# Redesigning a minibinder against a Pandoraea cupin

Our target was a cupin from Pandoraea.

Target sequence: MTASSTPSLITFAPAQAGEAIFDHPAEARRVSGNPQRVTRPFYTDALGEFDCGEWTCEPGAWCIAFGPHRQEYFSIIEGRIRISDLEGNASEFGPGDACVIPAGFEGVFEVVEPVRKHFVMFERKAT

Starting binder sequence: GEEEFQRAMAAVIKRRQAELKEKYKDKLSPKVIRRFNLVLAYKLKLLVEALGIRDIGEVEKLASEIVAEINELVAKGNTSDKIESQ

Predicted structure:
């Protein structure tokens, strides 16, 4: 028998989430409020390059700065956020909207209404 | 009017950002200075909006308070260049 060793699907069923991680934006990056963020990880690959899950956050705002190898896709399930770049251009995202924050992006991430998003973070690791 | 106020507030922000950059150009990396300048601009904008402020003197007062907070963070060494995880 030539068995194919293929992995099973990872669903975003609540029972399959890993342990919730609670944090807040670092004080030096904080713009508004001190919102609690909750990450529910669903899958991380063997090298730690592909990391995805569900994320919730209270209203607030903080600076983000992605390194040269880190990028994020997300889709908004509930709530509303606004992301502004260094030039002050802002984009808003509500339920059903999606976005890629590309490597090297710098700006401000604002949670306007309590948000729940599905995310994929990709970060190529140094060899 | 509203347009004049917004231009005045933008001018305050721009001036304070230039002052912060000059103060720290030999002490902090450009990336950290940019980050604090984003905090300054957006913190001021959001407070002005939330409090309904339309007096430029009060904008200047808030800007001074925010700059003082940033200076205190720098004095405490809370300025890491490291990218914070989500």

Every structure and outcome here was predicted by computation, and none was measured in an experiment.

## 1. Position 83

We began by changing the binder's isoleucine 83 to tyrosine, which was predicted to improve binding. In this loop, isoleucine had rested against the target's Ala65 and Phe66, whereas tyrosine only grazed Arg29 and Ala65. Binder Glu84 also lost its salt bridge to target Arg37. These contacts did not explain the gain, but Tyr83 was carried forward.

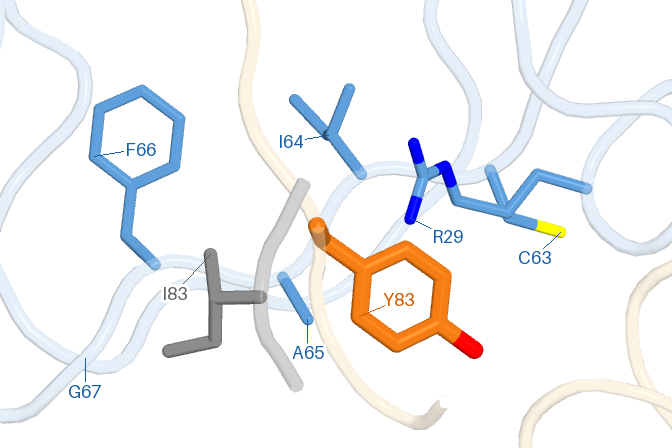
Isoleucine 83 to tyrosine near target Arg29, Ala65 and Phe66, with the old side chain gray, the new one orange and the target's residues blue. In every panel, a dashed line is a polar contact in that particular model; the text follows the consensus of the predictions, so the two can differ.

## 2. Position 34

Changing arginine 34 to leucine, in the binder's second helix, reduced predicted binding. Arginine had formed a salt bridge with target Glu106, which the uncharged leucine hardly reached. Losing that pairing probably mattered, and Arg34 stayed.

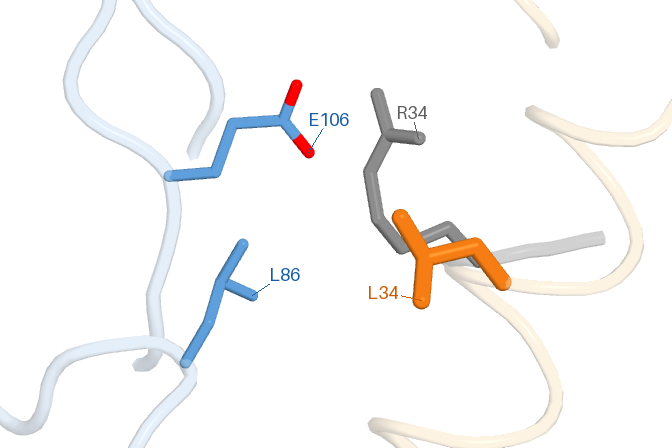
Arginine 34 to leucine, beside target Leu86 and Glu106.

## 3. Positions 73 and 84

Next came leucine 73 to glutamine together with glutamate 84 to arginine, and this design ranked far worse. Leu73, in the binder's third helix, had lain against target Glu27, while the loop residue Glu84 had sat near target Arg37 and Arg70. The variant could not be placed reliably on the target. Charge repulsion was a plausible cause, but we could not separate the substitutions, and neither was kept.

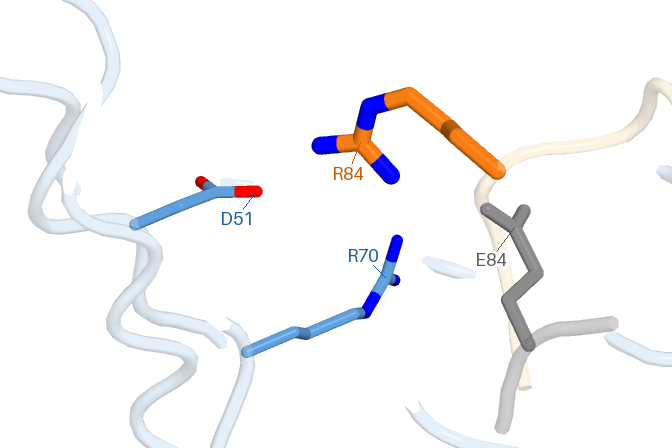
Glutamate 84 to arginine, superposed on the earlier design's pose, with target Asp51 and Arg70.

## 4. Position 46

With leucine 46 changed to valine in its second helix, the binder ranked worse. Leucine had lightly brushed the target's Val31, Ser32, Ala61 and Glu110; the shorter valine brushed only Val31. Such faint contacts offered no firm explanation. Leu46 remained.

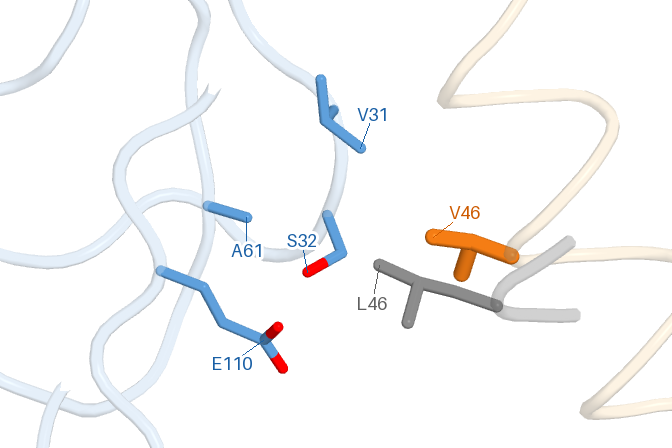
Leucine 46 to valine, near target Val31, Ser32, Ala61 and Glu110.

## 5. Position 38

Changing the binder's leucine 38 to isoleucine left predicted binding about the same. From the second helix, leucine had nestled against target Cys63, Leu86 and Gly107, and isoleucine held on to Cys63 and Leu86. This largely nonpolar patch apparently tolerated a different shape of the same size. The best design so far kept its leucine.

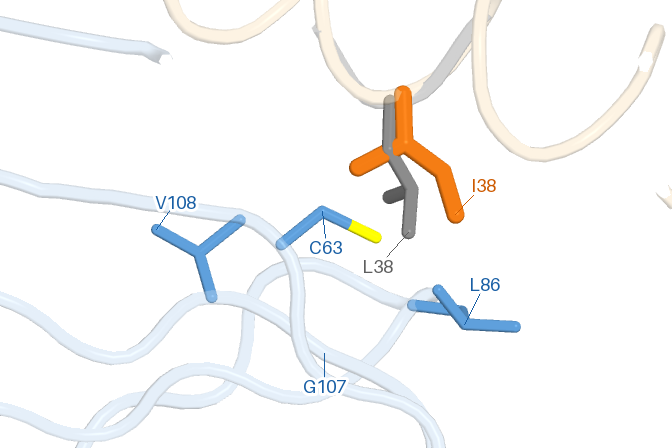
Leucine 38 to isoleucine, among target Cys63, Leu86, Gly107 and Val108.

## 6. Position 31

The substitution of lysine 31 to arginine, also in the binder's second helix, ranked better. Lysine had merely skimmed target Ala65, but arginine lay against Glu106. Its broad, positive end may have suited that acidic neighbor, although no salt bridge appeared. Binder Tyr83 also settled onto target Phe66. This became the best design so far.

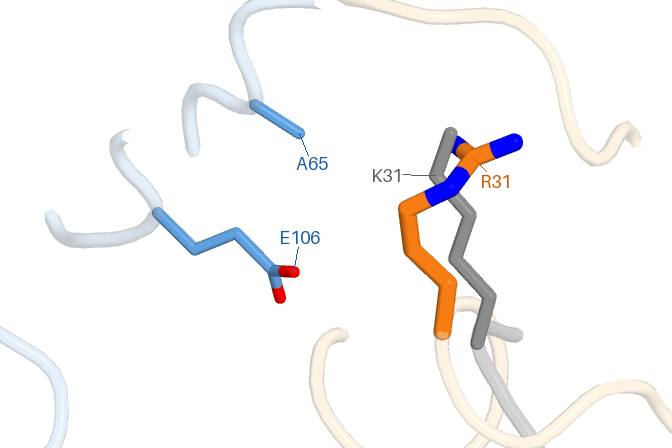
Lysine 31 to arginine, with target Ala65 and Glu106.

## 7. Positions 42 and 83

Together, tyrosine 42 to glutamate and tyrosine 83 to tryptophan were predicted to impair binding. In the binder's second helix, Tyr42 had covered target Val31, Ser84 and Val108, and glutamate reached only the valines. Tryptophan preserved Tyr83's contacts with the target stretch from Ala65 to Pro68. We might suspect the charge placed against nonpolar valines, but neither substitution was tested alone. Both tyrosines stayed.

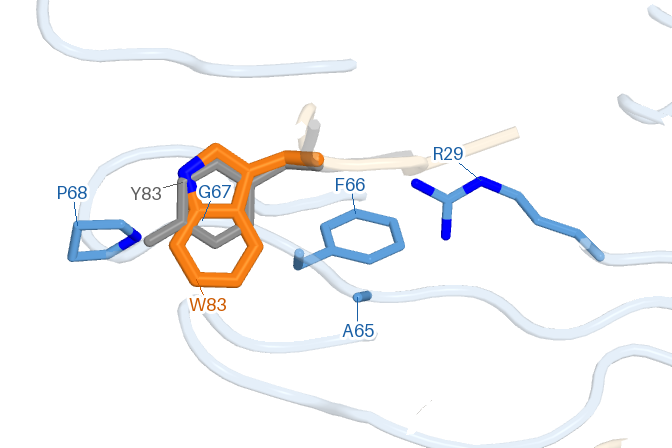
Tyrosine 83 to tryptophan, along target Ala65, Phe66, Gly67 and Pro68.

## 8. Position 34

Changing the binder's arginine 34 to lysine gave a design that ranked worse. Notice that lysine still made the salt bridge to target Glu106, although neighboring binder Arg35 lost contact with target Cys63. Charge alone, it seemed, was insufficient, and arginine's reach or flat guanidinium group may have mattered too. We kept Arg34.

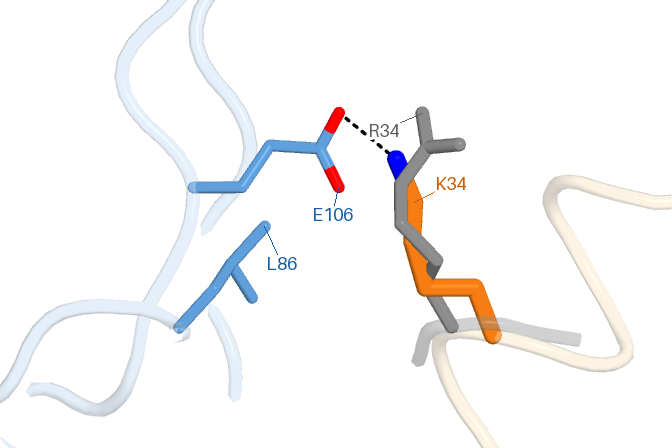
Arginine 34 to lysine, beside target Leu86 and Glu106.

## 9. Positions 39 and 84

Predicted binding was reduced by valine 39 to tryptophan combined with glutamate 84 to methionine. In the binder's second helix, tryptophan turned valine's glancing contacts into firmer ones with target Arg30 and Val31, but binder Phe36 and Leu38 lost some packing. Methionine preserved Glu84's backbone hydrogen bond to target Ala65 while giving up its salt bridges to Arg29 and Arg37. Either crowding or lost charge could have been responsible, and both substitutions were dropped.

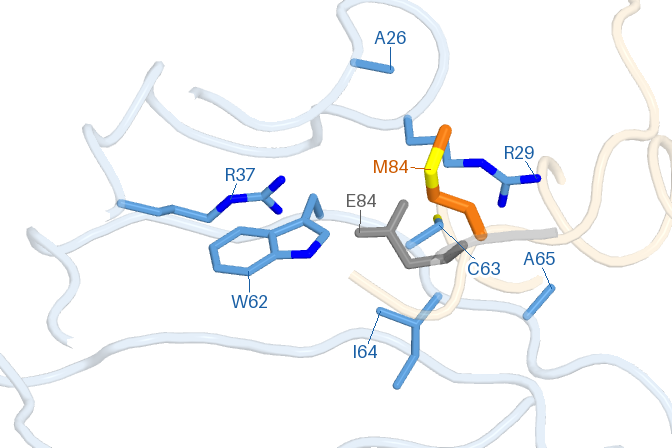
Glutamate 84 to methionine, near target Arg29, Arg37 and Ala65.

## 10. Position 34

When the binder's arginine 34 was changed to phenylalanine, predicted binding was greatly reduced. The ring leaned on target Leu86, and the salt bridge to Glu106 vanished. Nonpolar contact appeared to be a poor trade here. Arginine had now outranked leucine, lysine and phenylalanine, and it stayed.

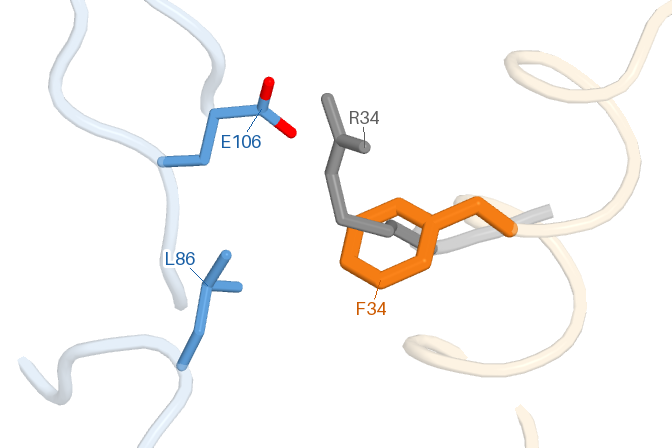
Arginine 34 to phenylalanine, beside target Leu86 and Glu106.

## 11. Positions 35 and 83

Pairing arginine 35 to isoleucine with tyrosine 83 to glutamate ranked worse. In the binder's second helix, isoleucine removed a positive charge close to target Arg29, but exchanged contact with Cys63 for Ala65. Glutamate touched target Phe66 and Arg70 and hydrogen-bonded to the Gly67 backbone, yet lost tyrosine's packing on Ala65 and Pro68. Relieving a likely repulsion was not enough in this combination, and neither substitution was retained.

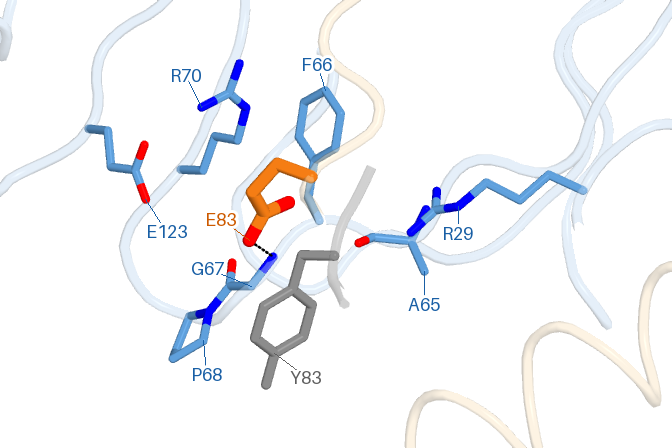
Tyrosine 83 to glutamate, with target Ala65, Phe66, Gly67, Pro68 and Arg70.

## 12. Position 38

Changing the binder's leucine 38 to asparagine was predicted to impair binding severely. Leucine had spanned target Cys63, Leu86, Gly107 and Val108, while asparagine held only Leu86. A polar amide was probably a poor match for this hydrophobic patch, so Leu38 remained.

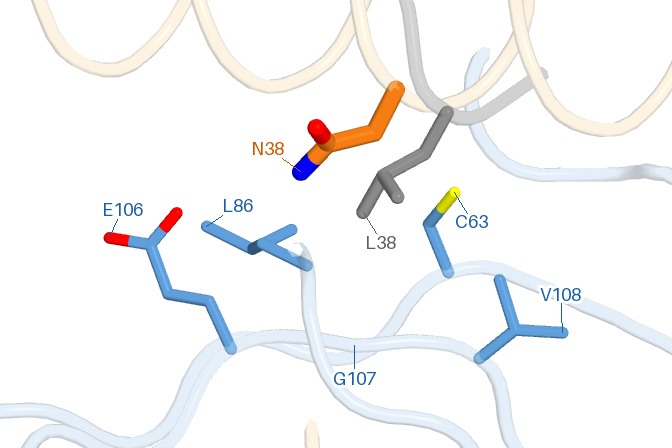
Leucine 38 to asparagine, among target Cys63, Leu86, Gly107 and Val108.

## 13. Position 43

For lysine 43 to arginine, in the binder's second helix, predicted binding was essentially unchanged. Both side chains rested on target Val31, and arginine added hydrogen bonds to the backbone of Glu27 and Arg30. Those bonds may only have replaced bonds to water. The substitution was not adopted.

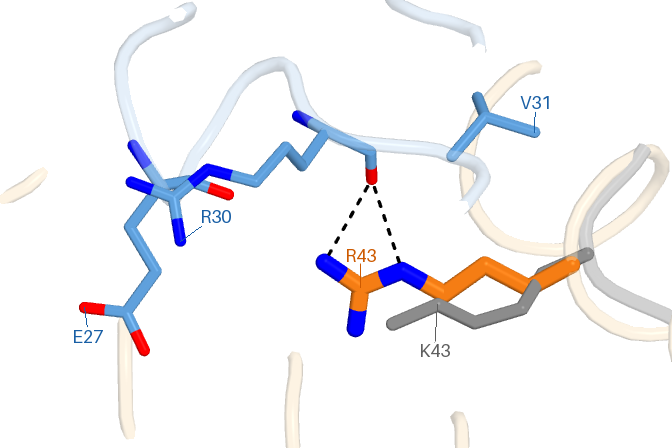
Lysine 43 to arginine, with target Glu27, Arg30 and Val31.

## 14. Positions 46 and 85

A design combining leucine 46 to alanine and serine 85 to alanine ranked about level with the best design so far. Binder position 46 lost its faint hold near target Val31, while position 85, in the loop, went from marginal contacts to packing against target Phe66 and Arg70. A loss and a gain might have canceled, or both might have been negligible. Neither was carried forward.

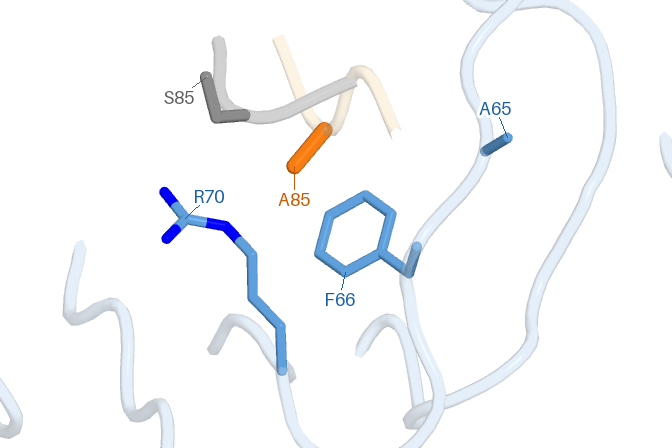
Serine 85 to alanine, near target Ala65, Phe66 and Arg70.

## 15. Positions 39 and 85

Valine 39 to isoleucine, made with serine 85 to glycine, improved predicted binding. The binder's slightly larger isoleucine sat firmly against target Arg29 and Cys63, which valine had only grazed. Glycine, like serine, hardly met target Arg70. Binder Arg35 also gained a hydrogen bond to the backbone of target Ala28, though other contacts loosened. Better filling at position 39 was plausible, but so was added loop flexibility. Both substitutions entered the best design so far.

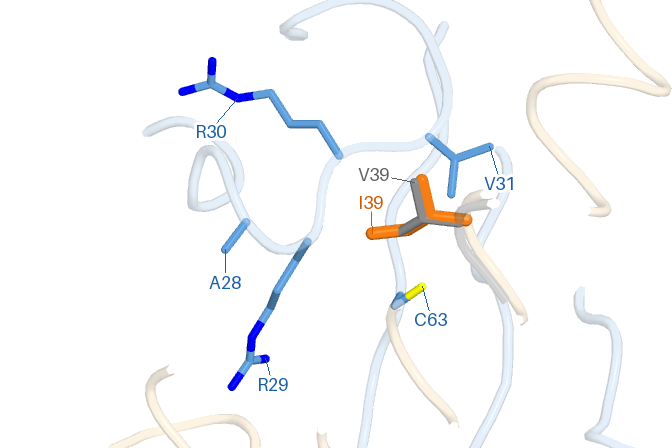
Valine 39 to isoleucine, with target Ala28, Arg29, Val31 and Cys63.

## 16. Positions 82 and 83

Changing lysine 82 to glutamate and tyrosine 83 to proline in the binder's loop reduced predicted binding. Position 82 kept its backbone hydrogen bond to target Arg29. Proline lost the one Tyr83 had made to that residue and, of the stretch from Ala65 to Pro68, touched only Gly67. That made proline the likelier cause, though it was not isolated. Both were set aside.

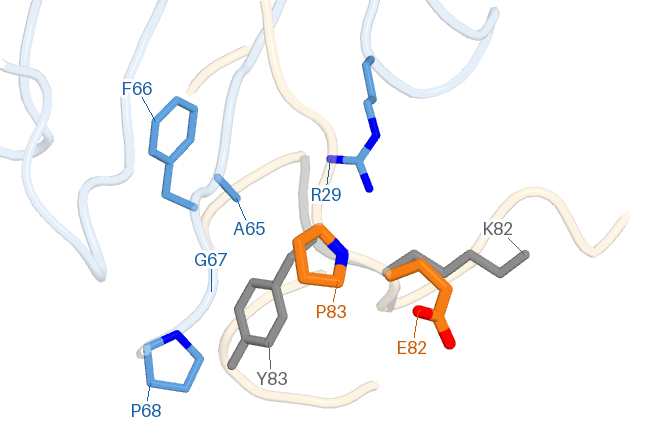
Lysine 82 to glutamate and tyrosine 83 to proline, near target Arg29 and Ala65 through Pro68.

## 17. Position 38

With leucine 38 changed to phenylalanine, the binder ranked far worse. The ring retained all of leucine's target partners and added Asp85. However, binder Arg31, Arg34 and Arg35 each lost a contact, suggesting that the extra bulk displaced its neighbors. Leu38 stayed.

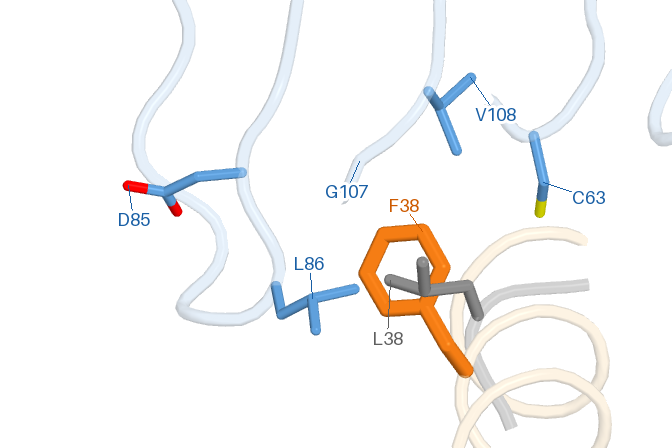
Leucine 38 to phenylalanine, among target Cys63, Asp85, Leu86, Gly107 and Val108.

## 18. Position 78

Changing asparagine 78 to leucine, in the binder's loop, was predicted to improve binding. Asparagine had hydrogen-bonded to target Glu27, and leucine lay against that same residue instead. Covering the glutamate's nonpolar stem may have been worth more than a bond that competed with water. Leu78 joined the best design so far.

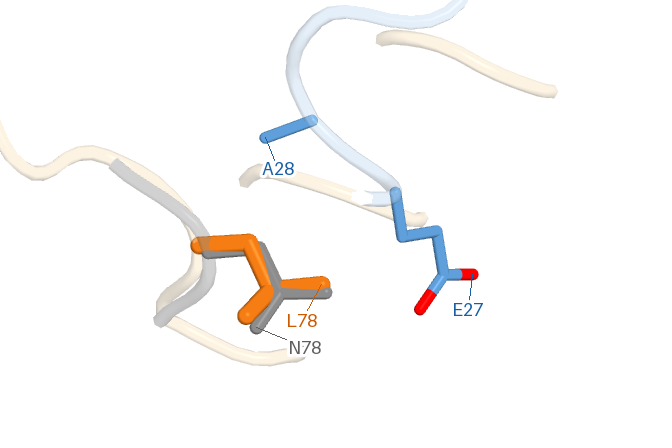
Asparagine 78 to leucine, beside target Glu27 and Ala28.

## 19. Position 38

Changing the binder's leucine 38 to arginine sharply reduced predicted binding. Arginine still touched target Leu86 and Gly107 and made a salt bridge with Glu106, but it abandoned Cys63 and Val108. Binder Arg31 also lost contact with target Glu106. The new ion pair apparently could not replace a snug hydrophobic fit, and we kept leucine.

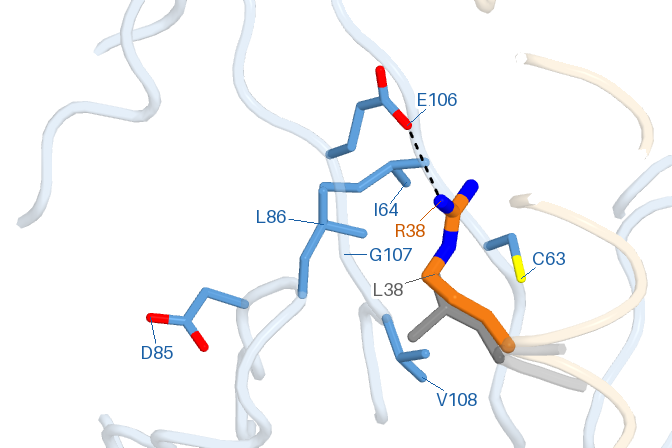
Leucine 38 to arginine, with target Cys63, Leu86, Glu106, Gly107 and Val108.

## What this target wants from a binder

Design 18 was the best overall and ranked far better than the start, with a confidently predicted interface. It carried lysine 31 to arginine, valine 39 to isoleucine, asparagine 78 to leucine, isoleucine 83 to tyrosine and serine 85 to glycine.

Final binder sequence: GEEEFQRAMAAVIKRRQAELKEKYKDKLSPRVIRRFNLILAYKLKLLVEALGIRDIGEVEKLASEIVAEINELVAKGLTSDKYEGQ

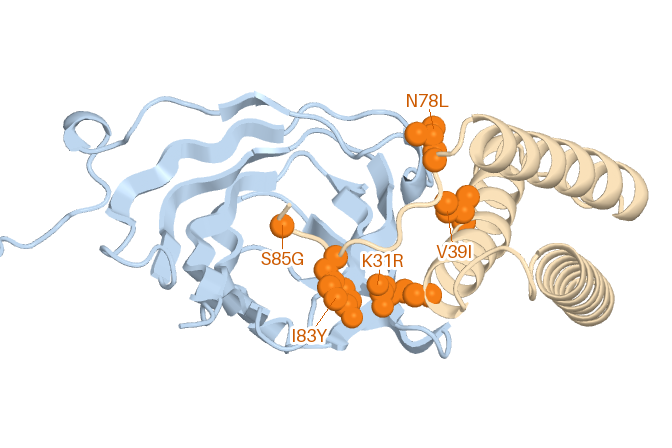
The final complex, with the target pale blue, the binder pale orange and side chains that differ from the start shown as orange spheres.

So what should we take away? On the binder's second helix, the predictions favored leucine or isoleucine at position 38, facing target Cys63 and Leu86, and strongly disfavored polar, charged or aromatic replacements. They favored arginines at binder positions 31 and 34, beside target Glu106, and leucine over valine at 46. Binder Ile39 against target Arg29 and Cys63, and Tyr42 against Ser84 and Val108, had support only from paired substitutions.

Farther along the binder, the predictions favored leucine at 78, joining Leu73 against target Glu27, and tyrosine at 83, lying along target Ala65 to Pro68. Binder Glu84, paired with target Arg29, also seemed worth preserving, though it was never changed alone.

Above all, the predictions argued against adding contacts at the expense of fit: extra bulk or a new salt bridge ranked far worse when it replaced the leucine on the target's hydrophobic patch.